A phenylalanine sat among lysines and small polar residues at the binding site on the target, tubulin polymerization-promoting protein family member 3. An 84-residue helical minibinder was mutated against this site, and each mutant was compared with the best design so far, called the reference. All structures and binding effects described here were computed, not measured.

Target sequence: MAENSDITSLEDSFRKFAIYGDTKATGQEMTGKNWSKLCKDCKVNDGKAITGTDVDIVFSKVKAKSARVITYEEFTKALEELSAKRFKGKSKEEAYEAICKLVAGKEPVSAGITV

Starting binder: SEEEEDEGLSEEERVDADNLADMRVENLPKDAKRLKRMKKNGASIKQIMKAAPKALKYVAKVLPGKKAALIRRILRRMLRRILQ

Backbone model:
């Protein structure tokens, strides 16, 4: 049976942020700029437990060599790595679920309707 | 100029530096404002580059390679985007 899972909702958010501001993007890969925007808009970067420095570092850790983008799989690894810092009192599984809830169902905040 | 982009950095190092510069500009508007204000106050590019290393010192811990060359490339790209 197909399930209504957080995976589907998370994938949808990934695609929405991956195409933000780029009419030629396919939604299969995400730039560092849009990764940073996702973390801000979804409050993964809360300015306390996770800062912009943490966001920058994890992108560089999970991307492929010489890549300028991350895949969905690399994106989920990045969230998993940040989750331990973001939700320090939780188990690995609970922290990952929590960070996925922050991101699932979200879409980029636009400056307006003209973009 | 283009000669400055060939500072003994590998393709991987250049890509990593570029990615980081672009993310830093997006994530650190406070640092961007400080650098821009220095320029408005008459600071030279050399003075601005000298002041920026504090904002980027953690970068060398993340990116393998030649620290000085990486930092120079990161700063030039950040300044280009900030000082448009």
């Amino acid at each position: 049976m197909a399930e209504n899972s957080d995976i589907t909702s998370l994938e949808d958010s990934f695609r929405k942020f991956a195409i933000y501001g780029d009419t030629k993007a396919t939604g299969q890969e995400m730039t560092g700029k849009n990764w940073s925007k996702l973390c801000k808009d979804c409050k993964v970067n809360d300015g306390k437990a996770i800062t912009g420095t943490d966001v920058d570092i994890v992108f560089s850790k999970v991307k492929a060599k010489s890549a300028r983008v991350i895949t969905y799989e690399e994106f989920t690894k990045a969230l998993e790595e940040l989750s331990a810092k973001r939700f320090k009192g939780k188990s690995k599984e609970e922290a990952y679920e929590a960070i996925c809830k922050l991101v699932a169902g979200k879409e980029p905040v636009s400056a307006g309707i003209t973009v | 100029s283009e000669e400055e982009e060939d500072e003994g950095l590998s393709e991987e190092e250049r890509v990593d530096a570029d990615n980081l510069a672009d993310m830093r500009v997006e994530n650190l508007p406070k640092d961007a404002k400080r650098l821009k204000r220095m320029k408005k106050n008459g600071a030279s590019i050399k003075q601005i580059m000298k002041a920026a290393p504090k904002a980027l010192k953690y970068v060398a811990k993340v990116l393998p390679g030649k620290k000085a060359a990486l930092i120079r490339r990161i700063l030039r790209r950040m300044l280009r985007r900030i000082l448009q």

The binder's first helix ran across that phenylalanine, target F59, and along the target's K63–R68 loop, while its fourth helix met target T53, D56 and I57. Below, residues belong to the binder unless marked as the target's.

## M23R

M23, in the first helix, lay against target G32, D56 and F59. Arginine here was predicted to be very harmful, and the mutant could not be placed reliably. A charged tip probably suited the phenylalanine ring less well than methionine's nonpolar chain.

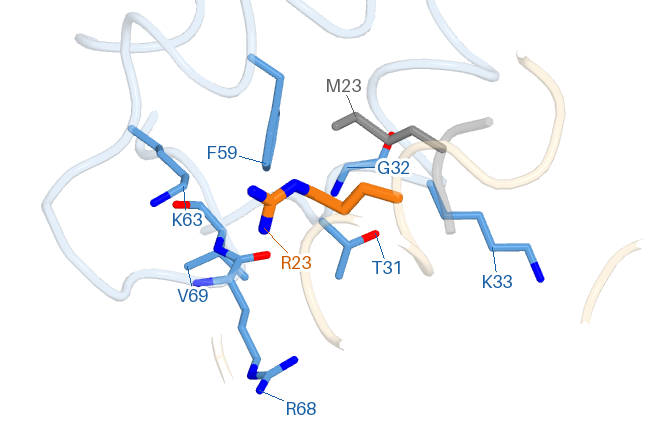
M23R overlaid on the reference pose near target G32, F59 and R68, with the old side chain gray, the new one orange and target residues blue. These views use one predicted model apiece and draw its polar contacts as dashes; the text follows the consensus of the predictions, so the two can differ.

## V15A+D16P+N19H

In the first helix, V15 touched target S66 and R68, D16 paired with target K63, and N19 met target F59, R68 and the A67 backbone. The combination gave a large predicted loss, with no dependable pose. Proline may have distorted the helix, but the three effects could not be separated.

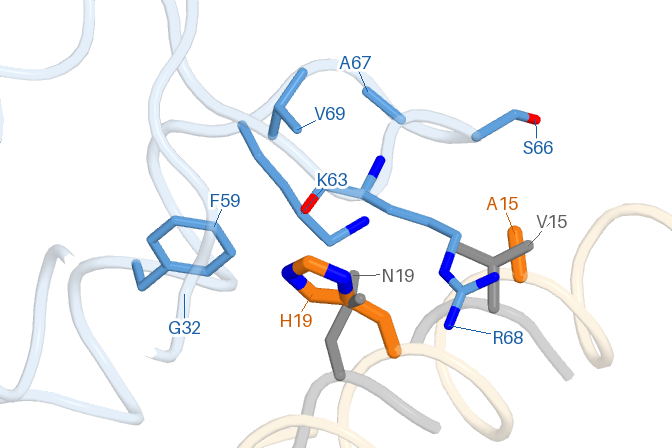
V15A+N19H beside target F59, S66, A67 and R68.

## M23K

Lysine replaced the methionine resting on target G32, D56 and F59. The mutant was predicted to bind far worse, and its placement was uncertain. As with arginine, the nearby target aspartate apparently could not compensate for burying a positive charge.

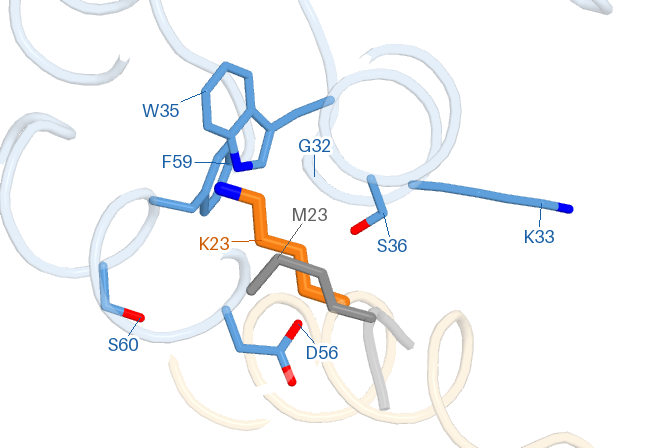
M23K superimposed on the reference pose near target G32, D56 and F59.

## L28Y

L28, in the loop after the first helix, had no lasting contact with the target. Tyrosine was computed to be favorable, and this mutant became the reference. Y28 rested on target G52 and hydrogen-bonded to its backbone, plausibly because glycine leaves the main chain accessible. N27 gained contacts with target S36 and K40, and V59 with target I57, although Y58 lost its hydrogen bond to target D56.

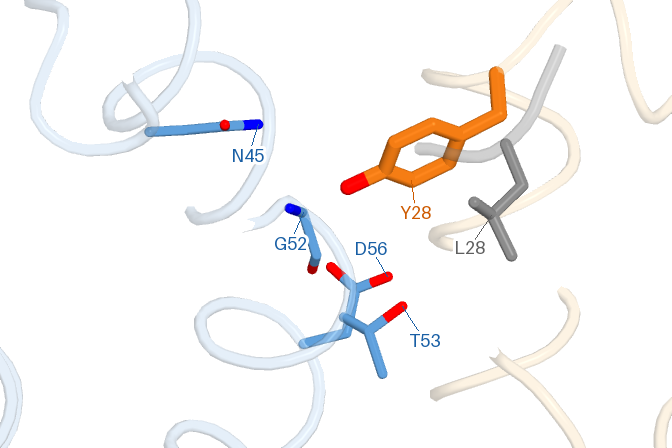
L28Y with target N45, G52, T53 and D56.

## V15A

V15 nestled against target S66 and R68. Trimming it to alanine brought a large predicted loss and left the binding mode unresolved. Valine's two methyl groups probably filled space against the target loop that alanine could not reach.

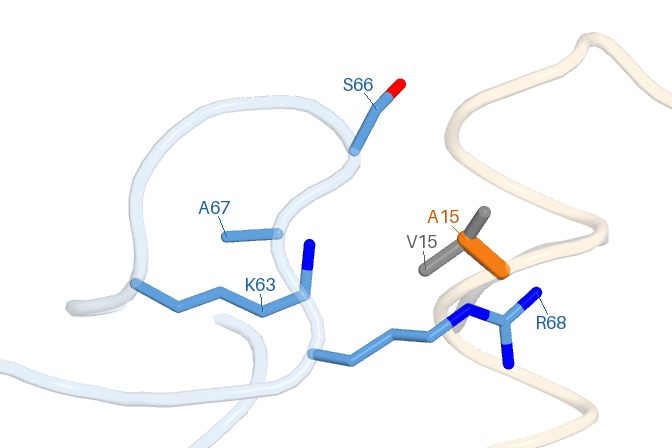
V15A laid over the reference pose beside target S66, A67 and R68.

## D16E

D16 formed a salt bridge with target K63. Glutamate was computed to be strongly unfavorable, and no convincing complex emerged. Since the charge was unchanged, the extra methylene may have spoiled the geometry of the pair.

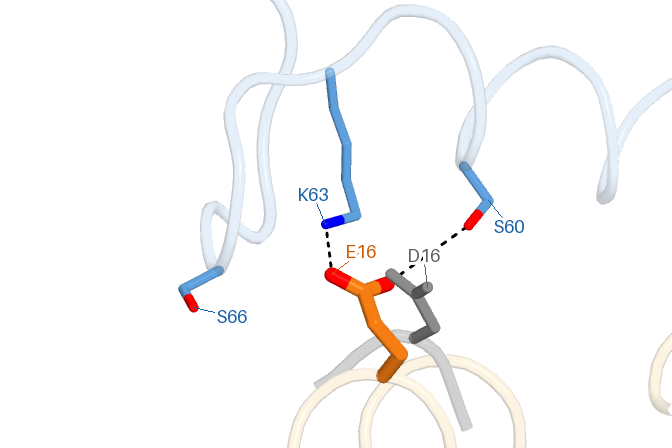
D16E near target S60, K63 and S66.

## D16F+E26G+Y28F

D16 paired with target K63, E26 touched target K33, and Y28 bonded to the target G52 backbone. Together these mutations were predicted to be very harmful. Without a trustworthy pose, the missing charges, the missing hydroxyl and a helix-loosening glycine all remained possible causes.

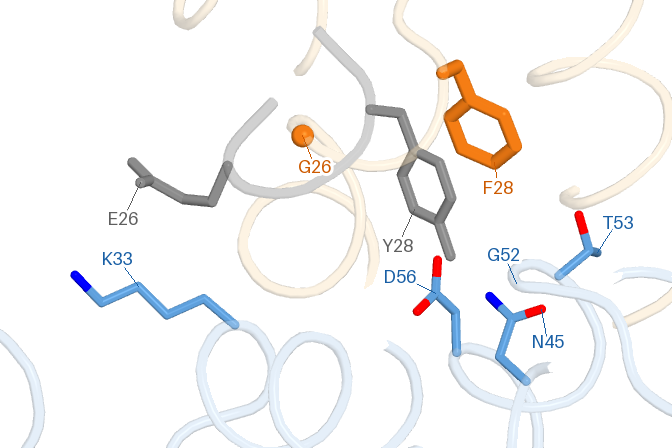
E26G+Y28F on the reference pose, with target K33, G52 and T53.

## E12W+M23E+V62E

E12 leaned on target K65, M23 on target G32, D56 and F59, and the fourth helix's V62 on target I57. The mutant was predicted to bind much worse and had no reliable placement. Putting carboxylates at two nonpolar contacts, near the acidic target D56, was a plausible cause, though tryptophan could also have contributed.

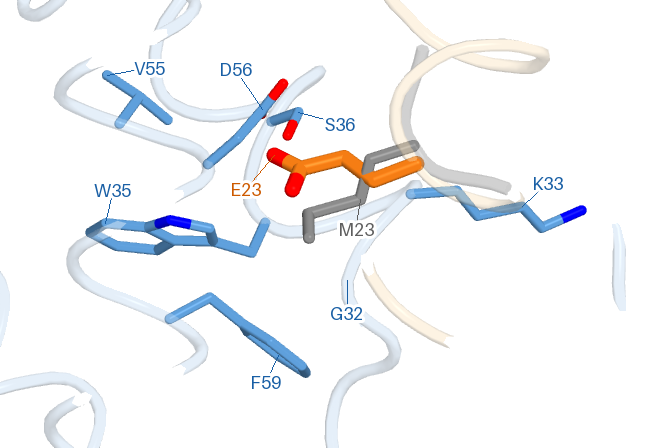
M23E overlaid on the reference pose among target G32, D56 and F59.

## V15A+A55L+K66D

V15 touched target S66 and R68, A55 in the fourth helix grazed target T53, and loop residue K66 had no steady partner. A large predicted loss followed, with the pose in doubt. The earlier result for V15A could account for this, so little was learned about the other two mutations.

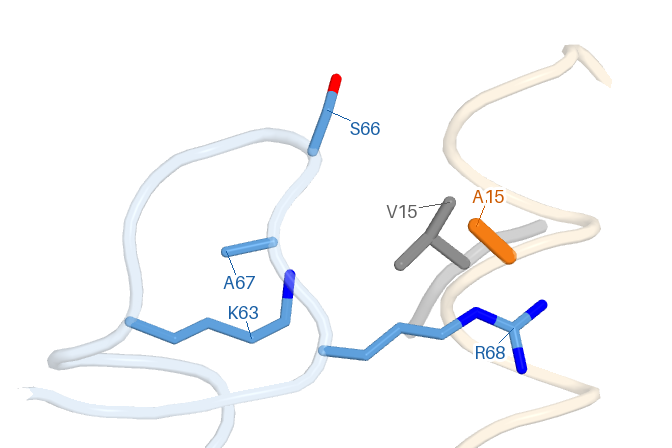
V15A facing target K63, S66 and R68.

## N19M

N19 lay against target F59 and R68 and hydrogen-bonded to the target A67 backbone. Methionine was predicted to be harmful, and its contacts could not be assigned with confidence. It lacks an amide, which suggested that nonpolar packing alone could not replace the bond to the backbone.

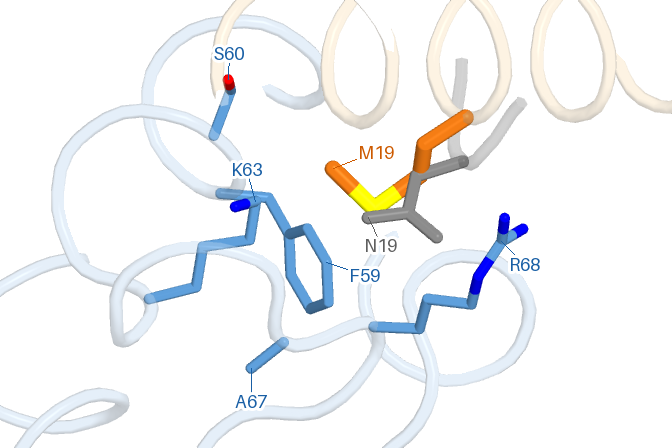
N19M among target F59, A67 and R68.

## Y58T

Y58, in the fourth helix, spanned target T53 and I57. The threonine mutant was predicted to bind worse. T58 reached only target T53, and the N27 backbone lost its hydrogen bond to target K40. The shorter side chain probably covered too little of the target helix.

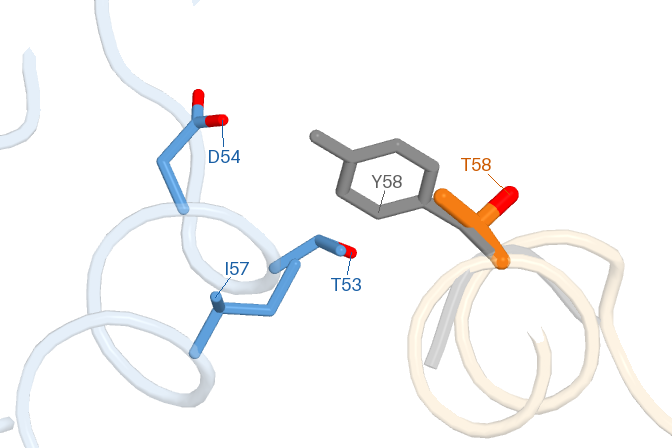
Y58T opposite target T53, D54 and I57.

## V15A+Y28N+V59I

V15 met target S66 and R68, Y28 met target G52, and V59 in the fourth helix met target T53 and I57. This set was computed to be unfavorable. I59 kept valine's partners and N28 bonded to target D56, but A15 lost hold of the target loop. D22 took over D18's salt bridge to target R68, while N19 let go of target F59 and A67. The new polar contacts apparently did not make up for these losses.

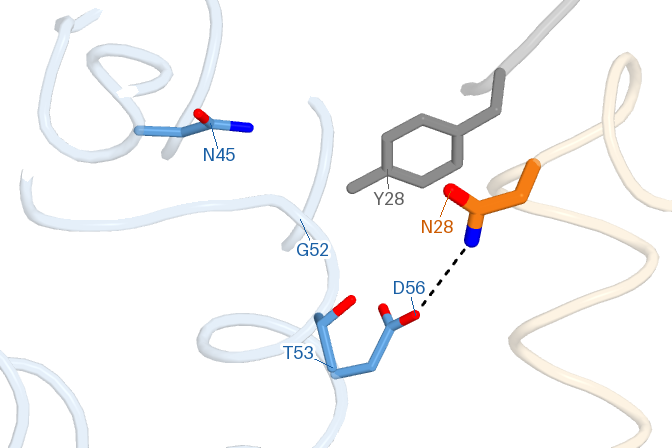
Y28N near target G52, T53 and D56.

## V25I

V25, late in the first helix, made no persistent contact with the target. Isoleucine gave a predicted gain and joined L28Y in the reference. I25 had no steady partner either, but E26 shifted from target K33 to target S36 and K37, and its backbone replaced that of N27 in bonding to target K40. A small adjustment of the helix was possible, though the contacts did not clearly explain the gain.

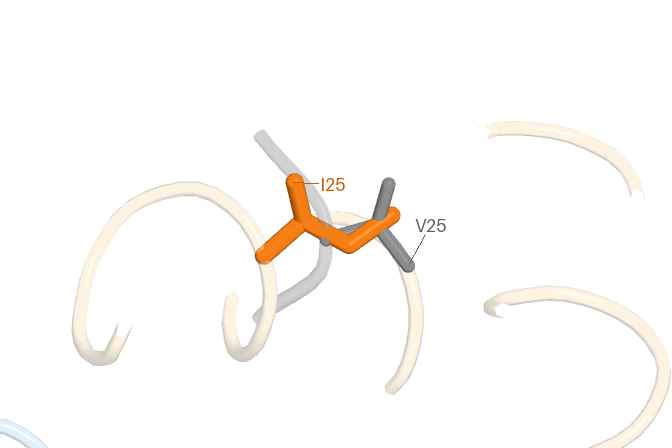
V25I, with no target residue close enough to draw.

## E11T

E11, early in the first helix, only brushed target S66. Threonine was predicted to be harmful. It brushed the same residue, and R24 gained a hydrogen bond to target T53, so the contacts offered no explanation. Threonine's weaker preference for helices, or the loss of negative charge near a basic loop, may have mattered.

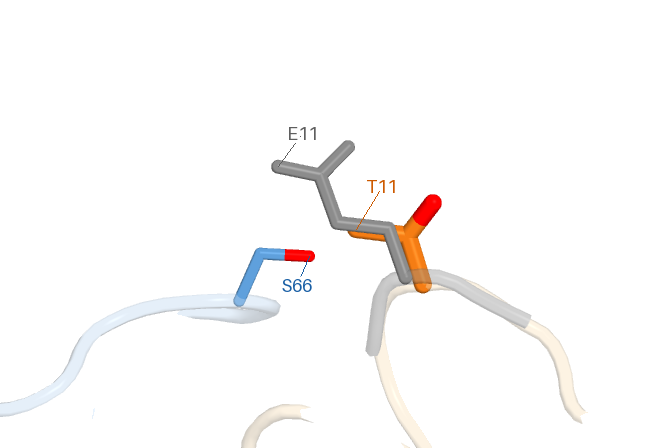
E11T beside target S66.

## V15A in the I25 background

In the updated reference, V15 still sat against target S66 and R68. Alanine was again computed to be strongly unfavorable. A15 retained target S66 but not R68. Farther away, E26 lost its salt bridge to target K40, and N27 and Y28 lost their bonds to the target G52 backbone. Valine thus seemed to help seat the entire helix.

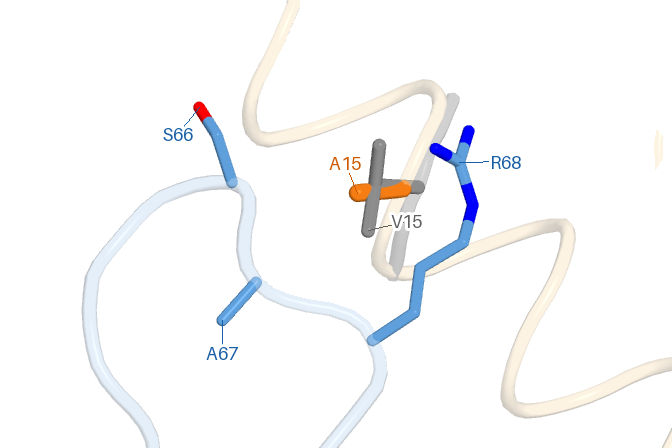
V15A next to target S66, A67 and R68.

## D16L+M23Y+R24F

D16 and R24 formed salt bridges with target K63 and D56, respectively, while M23 touched target G32, S36, D56 and F59. The result was a large predicted loss with no credible pose. Removing two charge pairs while crowding a rigid ring into methionine's place may have been too disruptive, although no single cause was isolated.

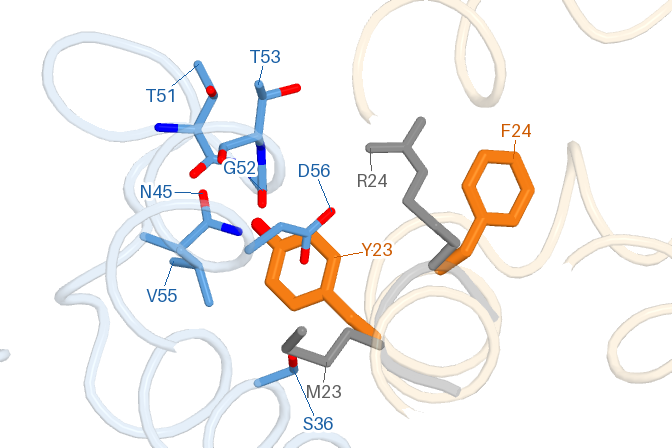
M23Y+R24F superimposed on the reference pose near target S36, T53 and D56.

## M23N+Y28Q+V59I

M23 occupied the patch around target F59, Y28 bonded to target G52 and T53, and V59 touched target T53. This mutant was predicted to bind far worse, and its orientation was uncertain. The two amides probably supplied too little nonpolar surface, but their individual effects were unknown.

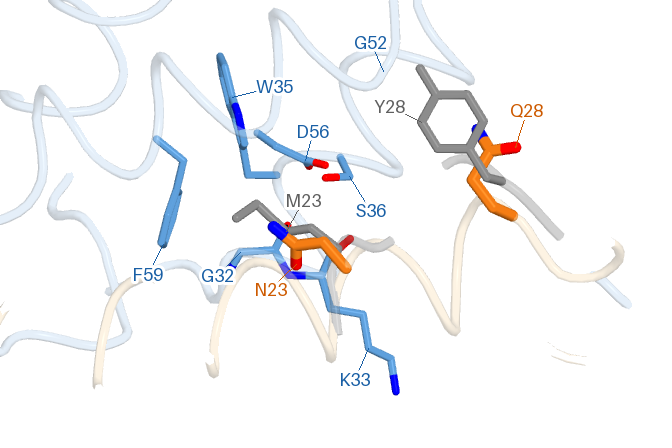
M23N+Y28Q with target G32, G52, D56 and F59.

## G8E+D22E+E26Y

Loop residue G8 had no regular target contact, and D22 in the first helix skimmed target K33. E26 touched target S36 and K37 and held target K40 through a salt bridge and a backbone hydrogen bond. The combination was predicted to be helpful, and all three mutations entered the reference.

Y26 lay across target K33, S36, K37 and K40, whereas E8 and E22 added no contacts. Y58 and V62 gained contact with target D56, while N27 and Y28 lost their bonds to target G52. The ring may have suited the lysines' hydrocarbon stems, with E8 replacing the lost negative charge, but no mutation was tested alone.

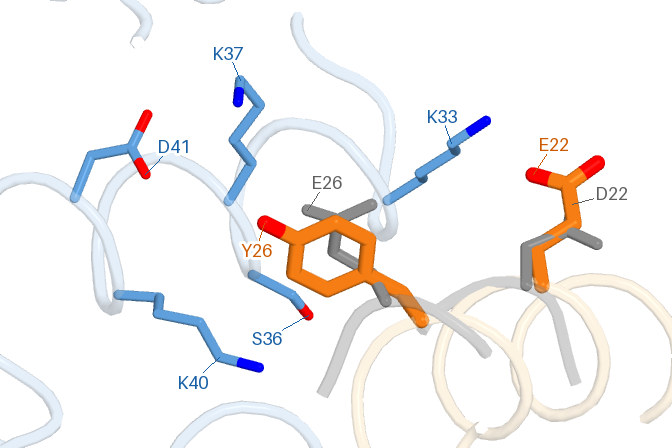
D22E+E26Y alongside target K33, S36, K37 and K40.

## Y28I

Y28 now hydrogen-bonded to both the backbone and side chain of target T53. Isoleucine produced a large predicted loss. I28 made no stable contact, and Y26 slipped away from target K40. Like the original leucine, isoleucine apparently lacked the reach and the hydroxyl needed to engage this spot.

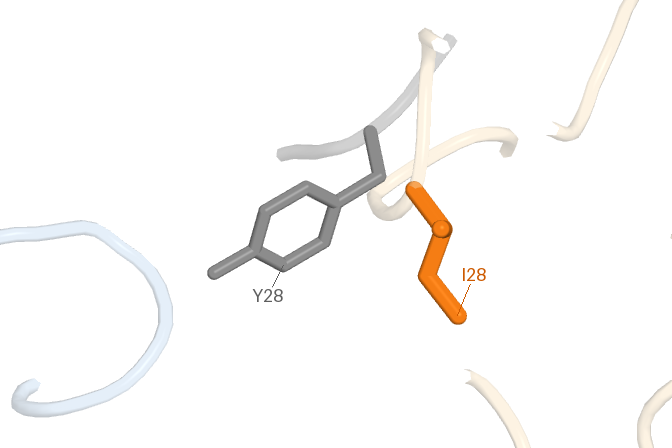
Y28I with the earlier binder laid onto the new pose and no target residue near enough to draw.

## What the predictions favored

The best design carried G8E+D22E+V25I+E26Y+L28Y. It was predicted to bind far better than the starting binder, with a confidently modelled interface.

Final binder: SEEEEDEELSEEERVDADNLAEMRIYNYPKDAKRLKRMKKNGASIKQIMKAAPKALKYVAKVLPGKKAALIRRILRRMLRRILQ

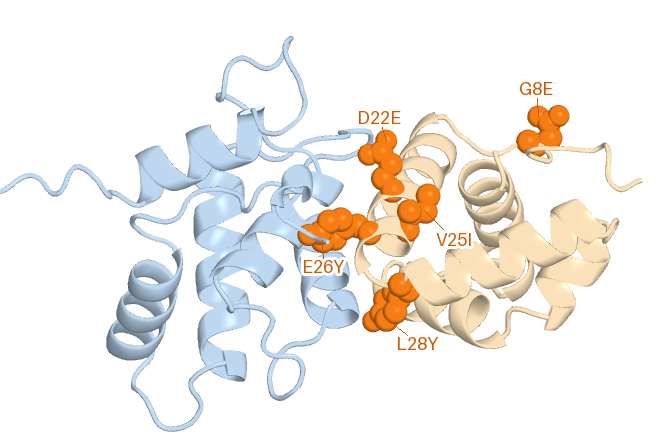
The final complex, with the target pale blue, the binder pale orange and side chains that differ from the start as orange spheres.

The first helix carried most of the interface. Along the target's K63–R68 loop, the predictions favored valine at binder position 15 for packing, a short acid at 16 for target K63, and an amide at 19 for the target A67 backbone, while D18 paired with target R68. At the center, they favored a flexible, nonpolar methionine at 23 against target G32, D56 and F59.

Farther along, the preferred design had isoleucine at 25, with no direct contact, and tyrosine at 28, hydrogen-bonding to target T53. Tyrosine at 26 covered the target's lysines, though its support came only from a combined mutant. On the fourth helix, tyrosine was preferred to threonine at 58, and V62 supplied nonpolar contact with target I57.

The predictions argued against charge at binder position 23, a smaller side chain at 15, a longer acid at 16, loss of the amide at 19, threonine at 11, and a purely aliphatic residue at 28.